Mutating a minibinder against an SRPBCC domain protein

The binder covers a helical, largely greasy surface on a ligand-binding SRPBCC domain-containing protein from Xanthocytophaga. Aliphatic and aromatic side chains make up most of this patch, with a cluster of positive charges at one end. Nothing here has been tested at the bench: the structures and all effects on binding are a model's predictions.

Target sequence: MYFEIITEVRANFETVAGNFDQRLLTKVSPSFPPARLLRYDGNMPGNEVHVELNFLLFRQVWKSKIISFQKNEEHMVFVDEGTELPFFLSYWHHEHRVERKGQSSLIRDKVTFRTPLVITDYLMFPAMYLQFWSRKAKYRRYFRNLVFSEGGK

Starting binder, 68 residues: EFIASFIEKALNAEDPEEYIKSVSEELVEELRDYLNDDDYDDEDLEEFKDALTDNLIEFLEFVKKELQ

Folding the sequences together gives this model.
Amino acid sequence: MYFEIITEVRANFETVAGNFDQRLLTKVSPSFPPARLLRYDGNMPGNEVHVELNFLLFRQVWKSKIISFQKNEEHMVFVDEGTELPFFLSYWHHEHRVERKGQSSLIRDKVTFRTPLVITDYLMFPAMYLQFWSRKAKYRRYFRNLVFSEGGK
Amino acid sequence: EFIASFIEKALNAEDPEEYIKSVSEELVEELRDYLNDDDYDDEDLEEFKDALTDNLIEFLEFVKKELQ
Repeated sequence: MYFEIITEVRANFETVAGNFDQRLLTKVSPSFPPARLLRYDGNMPGNEVHVELNFLLFRQVWKSKIISFQKNEEHMVFVDEGTELPFFLSYWHHEHRVERKGQSSLIRDKVTFRTPLVITDYLMFPAMYLQFWSRKAKYRRYFRNLVFSEGGK
Repeated sequence: EFIASFIEKALNAEDPEEYIKSVSEELVEELRDYLNDDDYDDEDLEEFKDALTDNLIEFLEFVKKELQ
């Protein structure tokens, strides 16, 4: 299953790309399942991200590794790939993009996932899509507040 | 359960795509009310509705194929 979520934020490329870090990751995380960050190395190749997901009756660990990073004056792109996934996922690939759009920026989340079965791919899609779609408002609010704080001097 | 009820109603609908669109519209409207957040605009909600509709159509087609 593949989807792409595109969010325009009213902050310049340098601001958005420079703040694509652990703090942002925490702020855009969904309310459910509750997540505990076990490890976050950064966004460079070989860096790892480990998260514990609490499904109330049981917990699952999600581990991924950054496999690529590119940045120039027009975009920043990095890709993480699942190395240890919850039992309901068999494949995870997430391309993170920040693109310059004049004085604004586009944030793209390009997600590919698979489950053990074709039927569970279709059933999981709405939940997975919602998780990343819900980031749109959180990205907009985060960078609006960040720009306001910098401009409020 | 919701999934079994959805499959039955969609398979028996005179226009399955219109039924699926109506289900997607209802779910997105409930989401809008639950979130109650002005930082989601109408285009965001339309995108979600479209993605959900496309997925439900493909799911129904998969189910039809498996029933043969």

The target's patch runs from Val118, Ile119, Tyr122 and Leu123, past Leu130 and Trp133, to Lys136, Arg140, Arg141 and Arg144. The binder lays its third helix along it and meets the charged end with an acidic loop. Every mutation is in the binder, and every residue numbered above 100 belongs to the target. Each trial is compared with the parent sequence, the best design up to that point.

1. What does Leu45Tyr do? Leu45, in the binder's third helix, rests against the target's Trp133. Prediction: the modelled interaction gets stronger. Tyr45 keeps that partner, and the binder's Tyr40 gains a contact with Lys136. An aromatic ring may cover the broad face of tryptophan better than leucine can. The mutation joins the parent sequence.

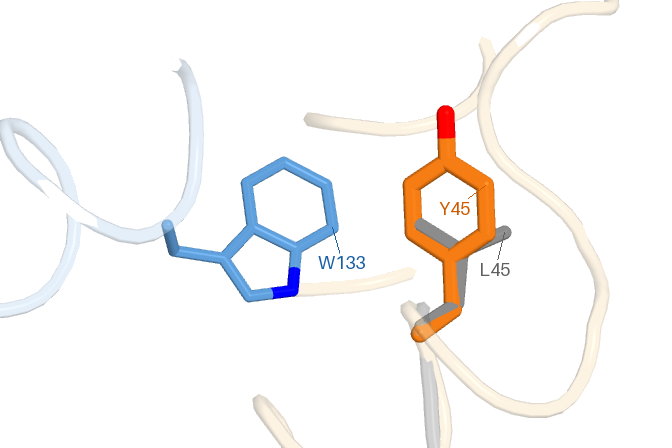
Leu45Tyr beside Trp133, with the old side chain in gray, the new one in orange and target residues in blue. These views use one predicted model apiece and draw its polar contacts as dashes; some don't hold up in repeat predictions, and the text doesn't count them.

2. How does Pro16Ser fare? Pro16 sits in the second helix and has no lasting contact with the target. Prediction: affinity is about unchanged. Serine stays clear of the target too, and the extra backbone freedom appears to matter little. The parent sequence stands.

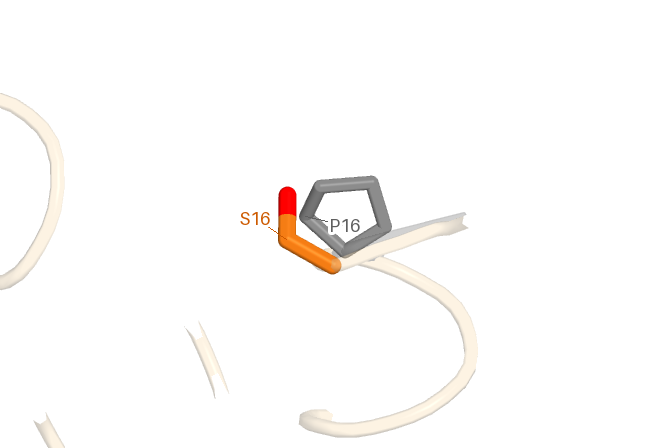
Pro16Ser, with no target residue near enough to draw.

3. What happens when Phe59Leu is paired with Phe62Tyr? Both rings project from the third helix, Phe59 toward the target's Ile119, Tyr122 and Leu123, and Phe62 toward Val118, Ile119 and Tyr122. Prediction: the pair is tolerated, without a gain. Tyr62 holds the same partners, while Leu59 reaches only Tyr122, so some contact at this end seems dispensable. Neither mutation is kept.

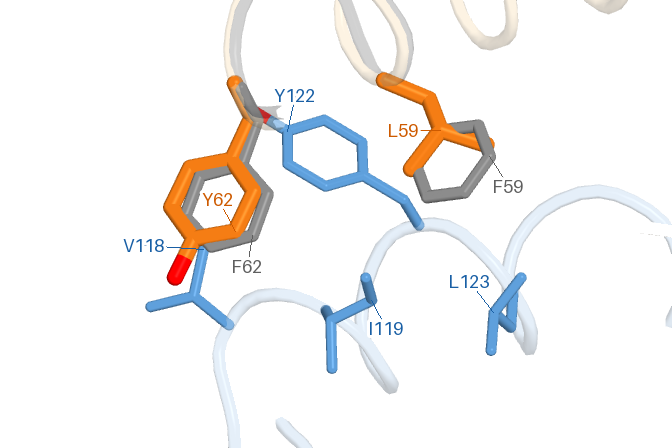
Phe59Leu and Phe62Tyr near the target's Val118, Ile119, Tyr122 and Leu123.

4. And Phe62Tyr alone? This adds a hydroxyl to the ring that lies against the target's Val118, Ile119 and Tyr122. Prediction: the modelled interaction holds steady. Tyrosine touches the same residues, suggesting that the ring does the work and the hydroxyl neither helps nor intrudes. Phe62 stays.

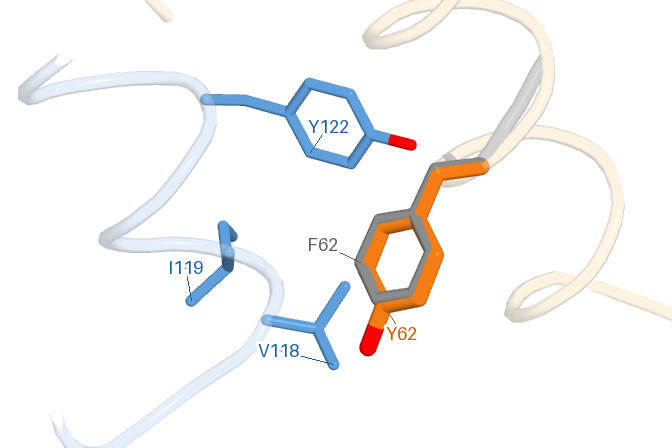
Phe62Tyr alongside the target's Val118, Ile119 and Tyr122.

5. What comes of shortening two side chains with Leu31Val and Glu58Asp? Leu31, in the second helix, meets the target's Leu130 and Trp133; Glu58, in the third, leans on Tyr122. Prediction: there is no clear change in affinity. Asp58 still reaches Tyr122, but Val31 only grazes its partners. A little hydrophobic reach can apparently be spared here. The parent sequence is unchanged.

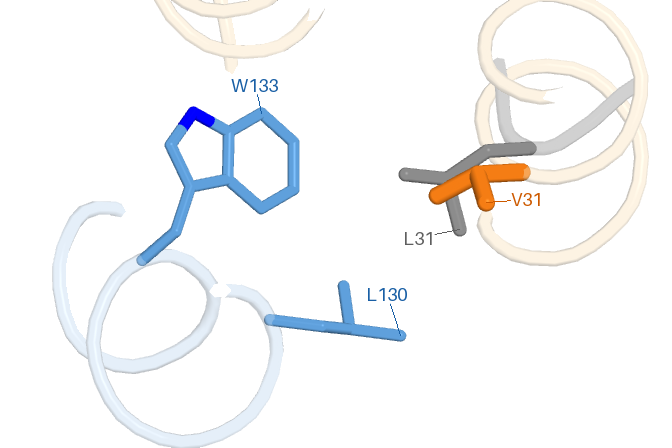
Leu31Val facing the target's Leu130 and Trp133.

6. How do Asp37Trp and Phe59Ile play out together? Asp37, in the binder's loop, forms a salt bridge with the target's Arg141, while Phe59 contacts Ile119, Tyr122 and Leu123. Prediction: affinity falls sharply, and the pair is dropped. Trp37 finds no stable partner and Ile59 retains only Tyr122. The binder's Asn55 picks up Pro126, but its Tyr40 loses Lys136. Leucine at 59 gave up the same contacts harmlessly in trial 3, which casts suspicion on the broken salt bridge. However, isoleucine branches close to the backbone and suits a helix less well, so either mutation could contribute.

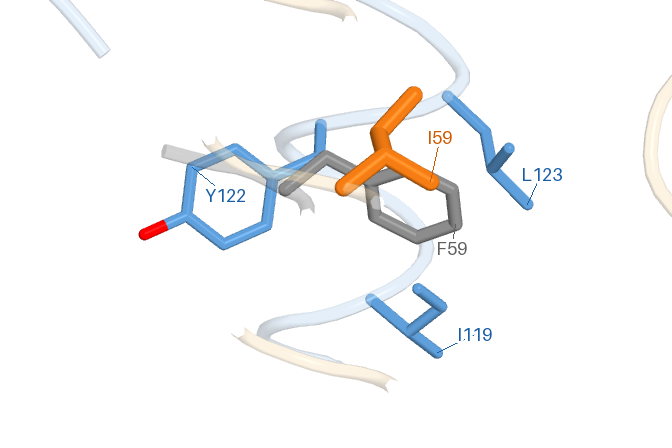
Phe59Ile near the target's Ile119, Tyr122 and Leu123.

7. Does Thr53Val make a difference? Thr53 belongs to the third helix but does not engage the target. Prediction: affinity stays level. Valine, similar in shape but without the hydroxyl, also remains out of contact, which probably explains the indifference. It is not adopted.

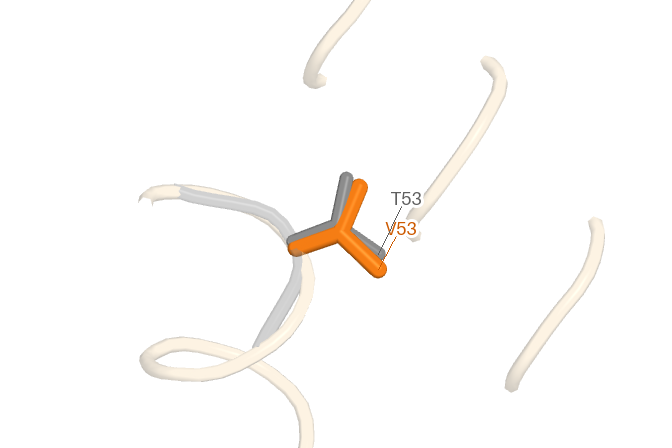
Thr53Val, with no target residue in drawing range.

8. What is the effect of Tyr40Phe with Glu47Asp? Tyr40, in the loop, nestles among the target's Trp133, Ser134, Lys136 and Ala137 and hydrogen bonds to the Ser134 backbone. Glu47, in the third helix, forms a salt bridge with Lys136. Prediction: the pair is tolerated but brings no advantage. Phe40 preserves the packing without the hydrogen bond, and Asp47 loses the bridge, merely brushing Tyr129. Neither polar link looks essential, perhaps because the binder's Asp44 also pairs with Lys136. The parent sequence carries on.

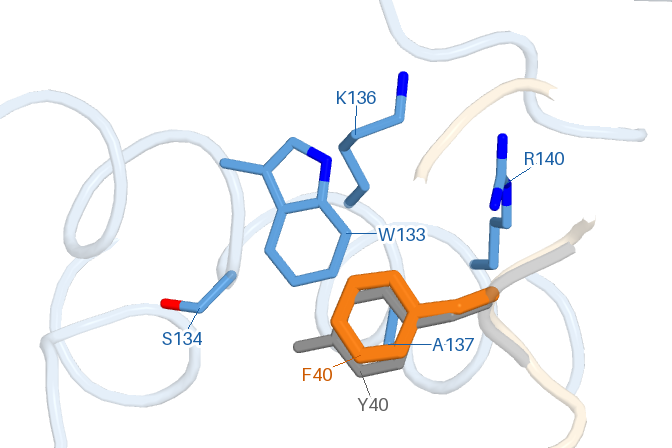
Tyr40Phe among the target's Trp133, Ser134, Lys136, Ala137 and Arg140.

9. Where do Tyr45Lys and Phe59Gly lead? Tyr45 lies against the target's Trp133, and Phe59 against Ile119, Tyr122 and Leu123. Prediction: the modelled interaction gets much weaker, so both are discarded. Lys45 hardly reaches Trp133, Gly59 hardly reaches Tyr122, and the binder's Leu31 comes away from Leu130 and Trp133. Packing thins in two places at once, and glycine may also loosen the helix. This trial cannot divide the blame.

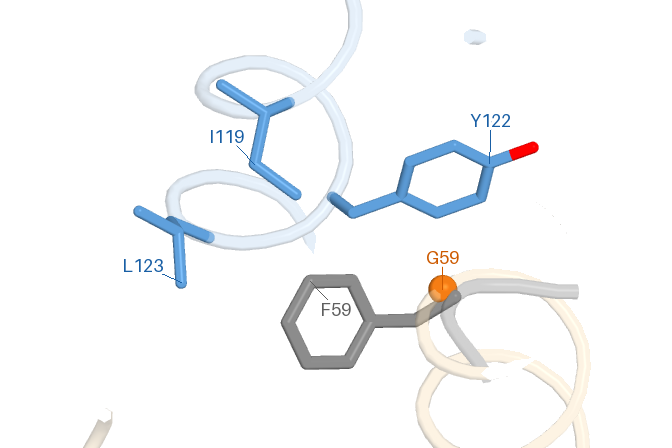
Phe59Gly opposite the target's Ile119, Tyr122 and Leu123.

10. What about Ser5Asp? Ser5, in the first helix, has no regular partner on the target. Prediction: affinity neither rises nor falls appreciably. Asp5 finds no partner either, so the added charge is presumably too remote from the target's basic cluster to matter. Ser5 remains.

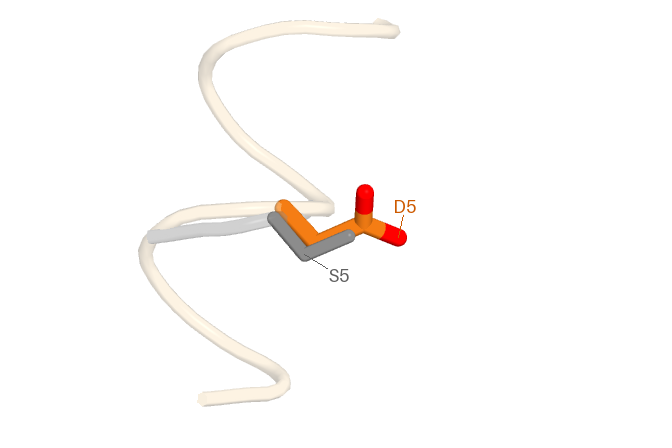
Ser5Asp, with no target residue close enough to show.

11. How does Leu31Ala behave alongside Glu58Asp? In the parent sequence, Leu31 touches the target's Leu130 and Trp133, and Glu58 touches Tyr122. Prediction: affinity decreases, and the pair is left behind. Asp58 keeps its contact, but Ala31 loses both partners. Trial 5 differs only in having valine at 31, which points to alanine as the cause. A lone methyl group is probably too small to cover this hydrophobic spot.

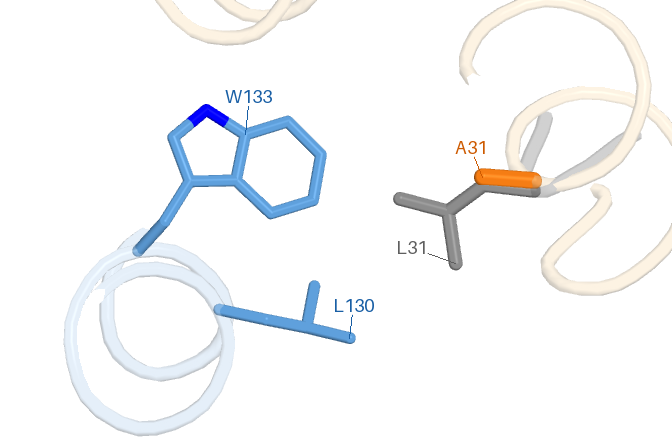
Leu31Ala across from the target's Leu130 and Trp133.

12. What does Phe59Leu do by itself? The phenylalanine spans the target's Ile119, Tyr122 and Leu123. Prediction: the modelled interaction is about as strong as before. Leu59 contacts just Tyr122, as in trial 3. A medium-sized hydrophobic side chain that sits comfortably in a helix seems sufficient, but the parent sequence keeps Phe59.

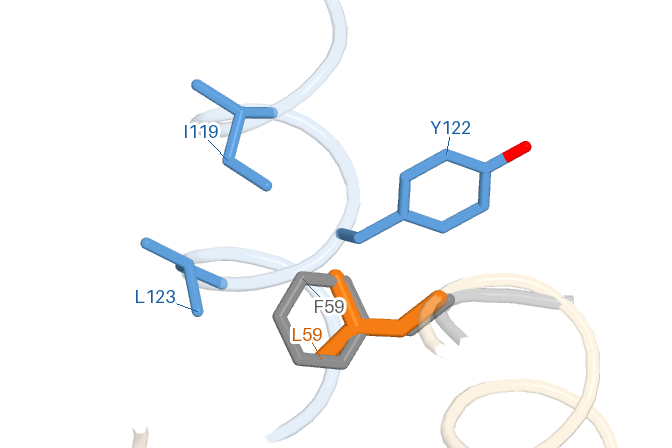
Phe59Leu beside the target's Ile119, Tyr122 and Leu123.

13. What if Glu1Ser accompanies Phe59Leu? Glu1, at the binder's N-terminus, makes no sustained contact with the target; Phe59 meets Ile119, Tyr122 and Leu123. Prediction: affinity rises, and both mutations enter the parent sequence. Ser1 stays off the target and Leu59 again holds only Tyr122, so the contacts do not explain the gain. Since Phe59Leu alone was neutral, the benefit may come from Ser1 or from the combination.

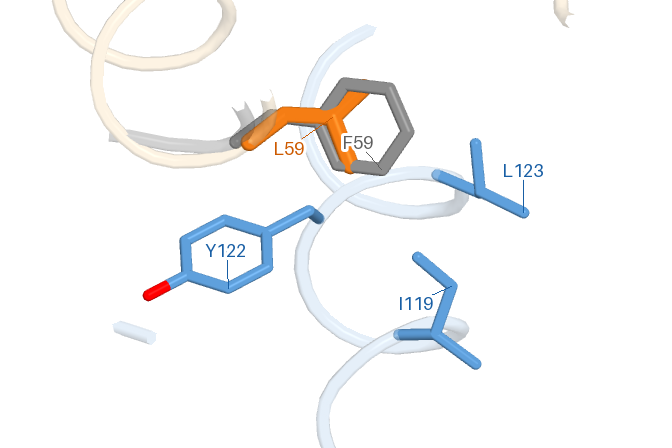
Phe59Leu with the target's Ile119, Tyr122 and Leu123.

14. How does the design respond to Tyr45Lys with Leu59Phe? Tyr45 currently sits against the target's Trp133, and Leu59 against Tyr122. Prediction: the pair is damaging, and neither is kept. Phe59 recovers Ile119 and Leu123, and the binder's Tyr34 picks up Leu130. But Lys45 only skims Trp133, and Leu31 loses Leu130 and Trp133, just as in trial 9. That repeated pattern suggests lysine disturbs the packing around the tryptophan, although undoing Leu59 could also contribute.

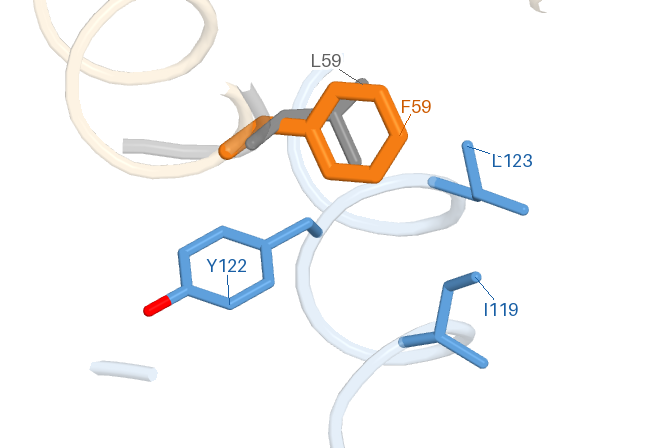
Leu59Phe next to the target's Ile119, Tyr122 and Leu123.

15. What does Phe62Tyr do in the current parent sequence? Phe62 still lies against the target's Val118, Ile119 and Tyr122. Prediction: the mutation is tolerated, with no real change. Tyr62 keeps the same partners, reinforcing the idea that either ring suits this end of the patch. Phe62 is retained.

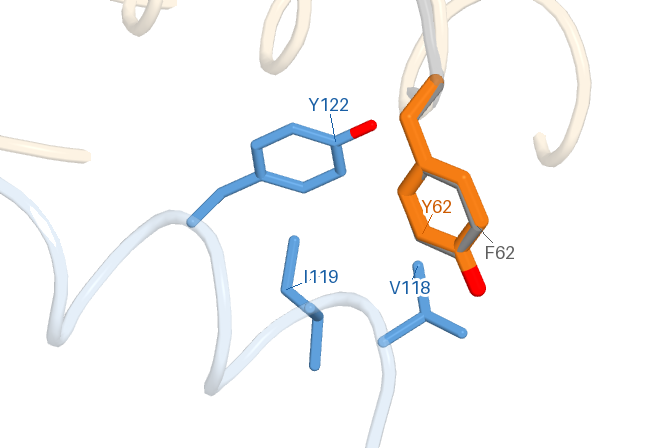
Phe62Tyr by the target's Val118, Ile119 and Tyr122.

16. What follows from Tyr45Glu and Leu59Arg? These put charges where the binder meets two target aromatics, Trp133 at position 45 and Tyr122 at position 59. Prediction: affinity drops steeply, and the pair is rejected. The model cannot place this binder reliably, so there are no new contacts to interpret. Burying charges against greasy surface is a plausible cause, but the two effects cannot be separated.

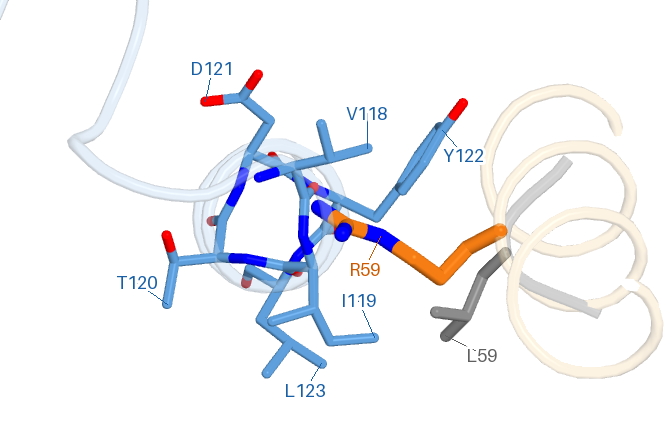
Leu59Arg, laid onto the earlier design's pose, near the target's Val118, Ile119, Tyr122 and Leu123.

17. Does reversing a charge with Asp54Lys matter? Asp54 is in the third helix, without a consistent target contact. Prediction: affinity is essentially the same. Lys54 also leaves the target alone, so the charge probably faces solvent. The parent sequence stays as it is.

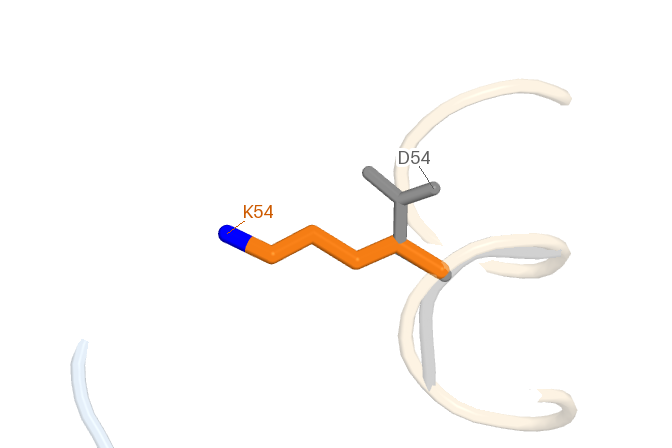
Asp54Lys, with no target residue near enough to appear.

The best design overall comes from trial 13 and carries Glu1Ser, Leu45Tyr and Phe59Leu. Its interface is modelled with confidence, and its predicted affinity is far above that of the starting binder.

Final sequence: SFIASFIEKALNAEDPEEYIKSVSEELVEELRDYLNDDDYDDEDYEEFKDALTDNLIELLEFVKKELQ

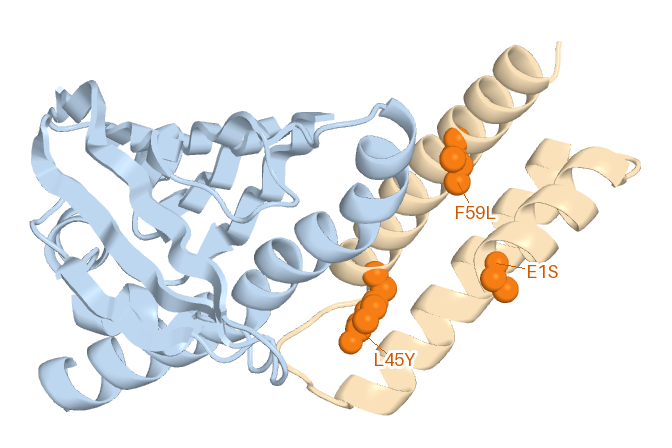
The final complex, with the target in pale blue, the binder in pale orange and side chains that differ from the start as orange spheres.

So what does this target want? The predictions favor hydrophobic cover around its Trp133 and Leu130, supplied by binder positions 31, 35, 40, 45 and 48. Tyrosine is preferred to leucine at 45, and both aromatic rings tried at 40 serve. Position 31 takes leucine or valine, but alanine appears too small. Leu35 and Phe48 were never varied.

Around the target's Tyr122, the predictions favor leucine or phenylalanine at binder position 59 and phenylalanine or tyrosine at 62. At the basic end, the modelled interface uses the binder's Asp37, Asp39 and Asp44 to pair with Lys136, Arg140, Arg141 and Arg144, while the Glu47 bridge looks optional. Ser1 is worth keeping with Leu59, though its role is unexplained.

The predictions argue against charges at 45 or 59, glycine at 59, and tryptophan at 37 combined with isoleucine at 59, with the caution that all of these were seen only in double mutants. The substitutions tried at 5, 16, 53 and 54, out of contact with the target, leave predicted binding much as it was.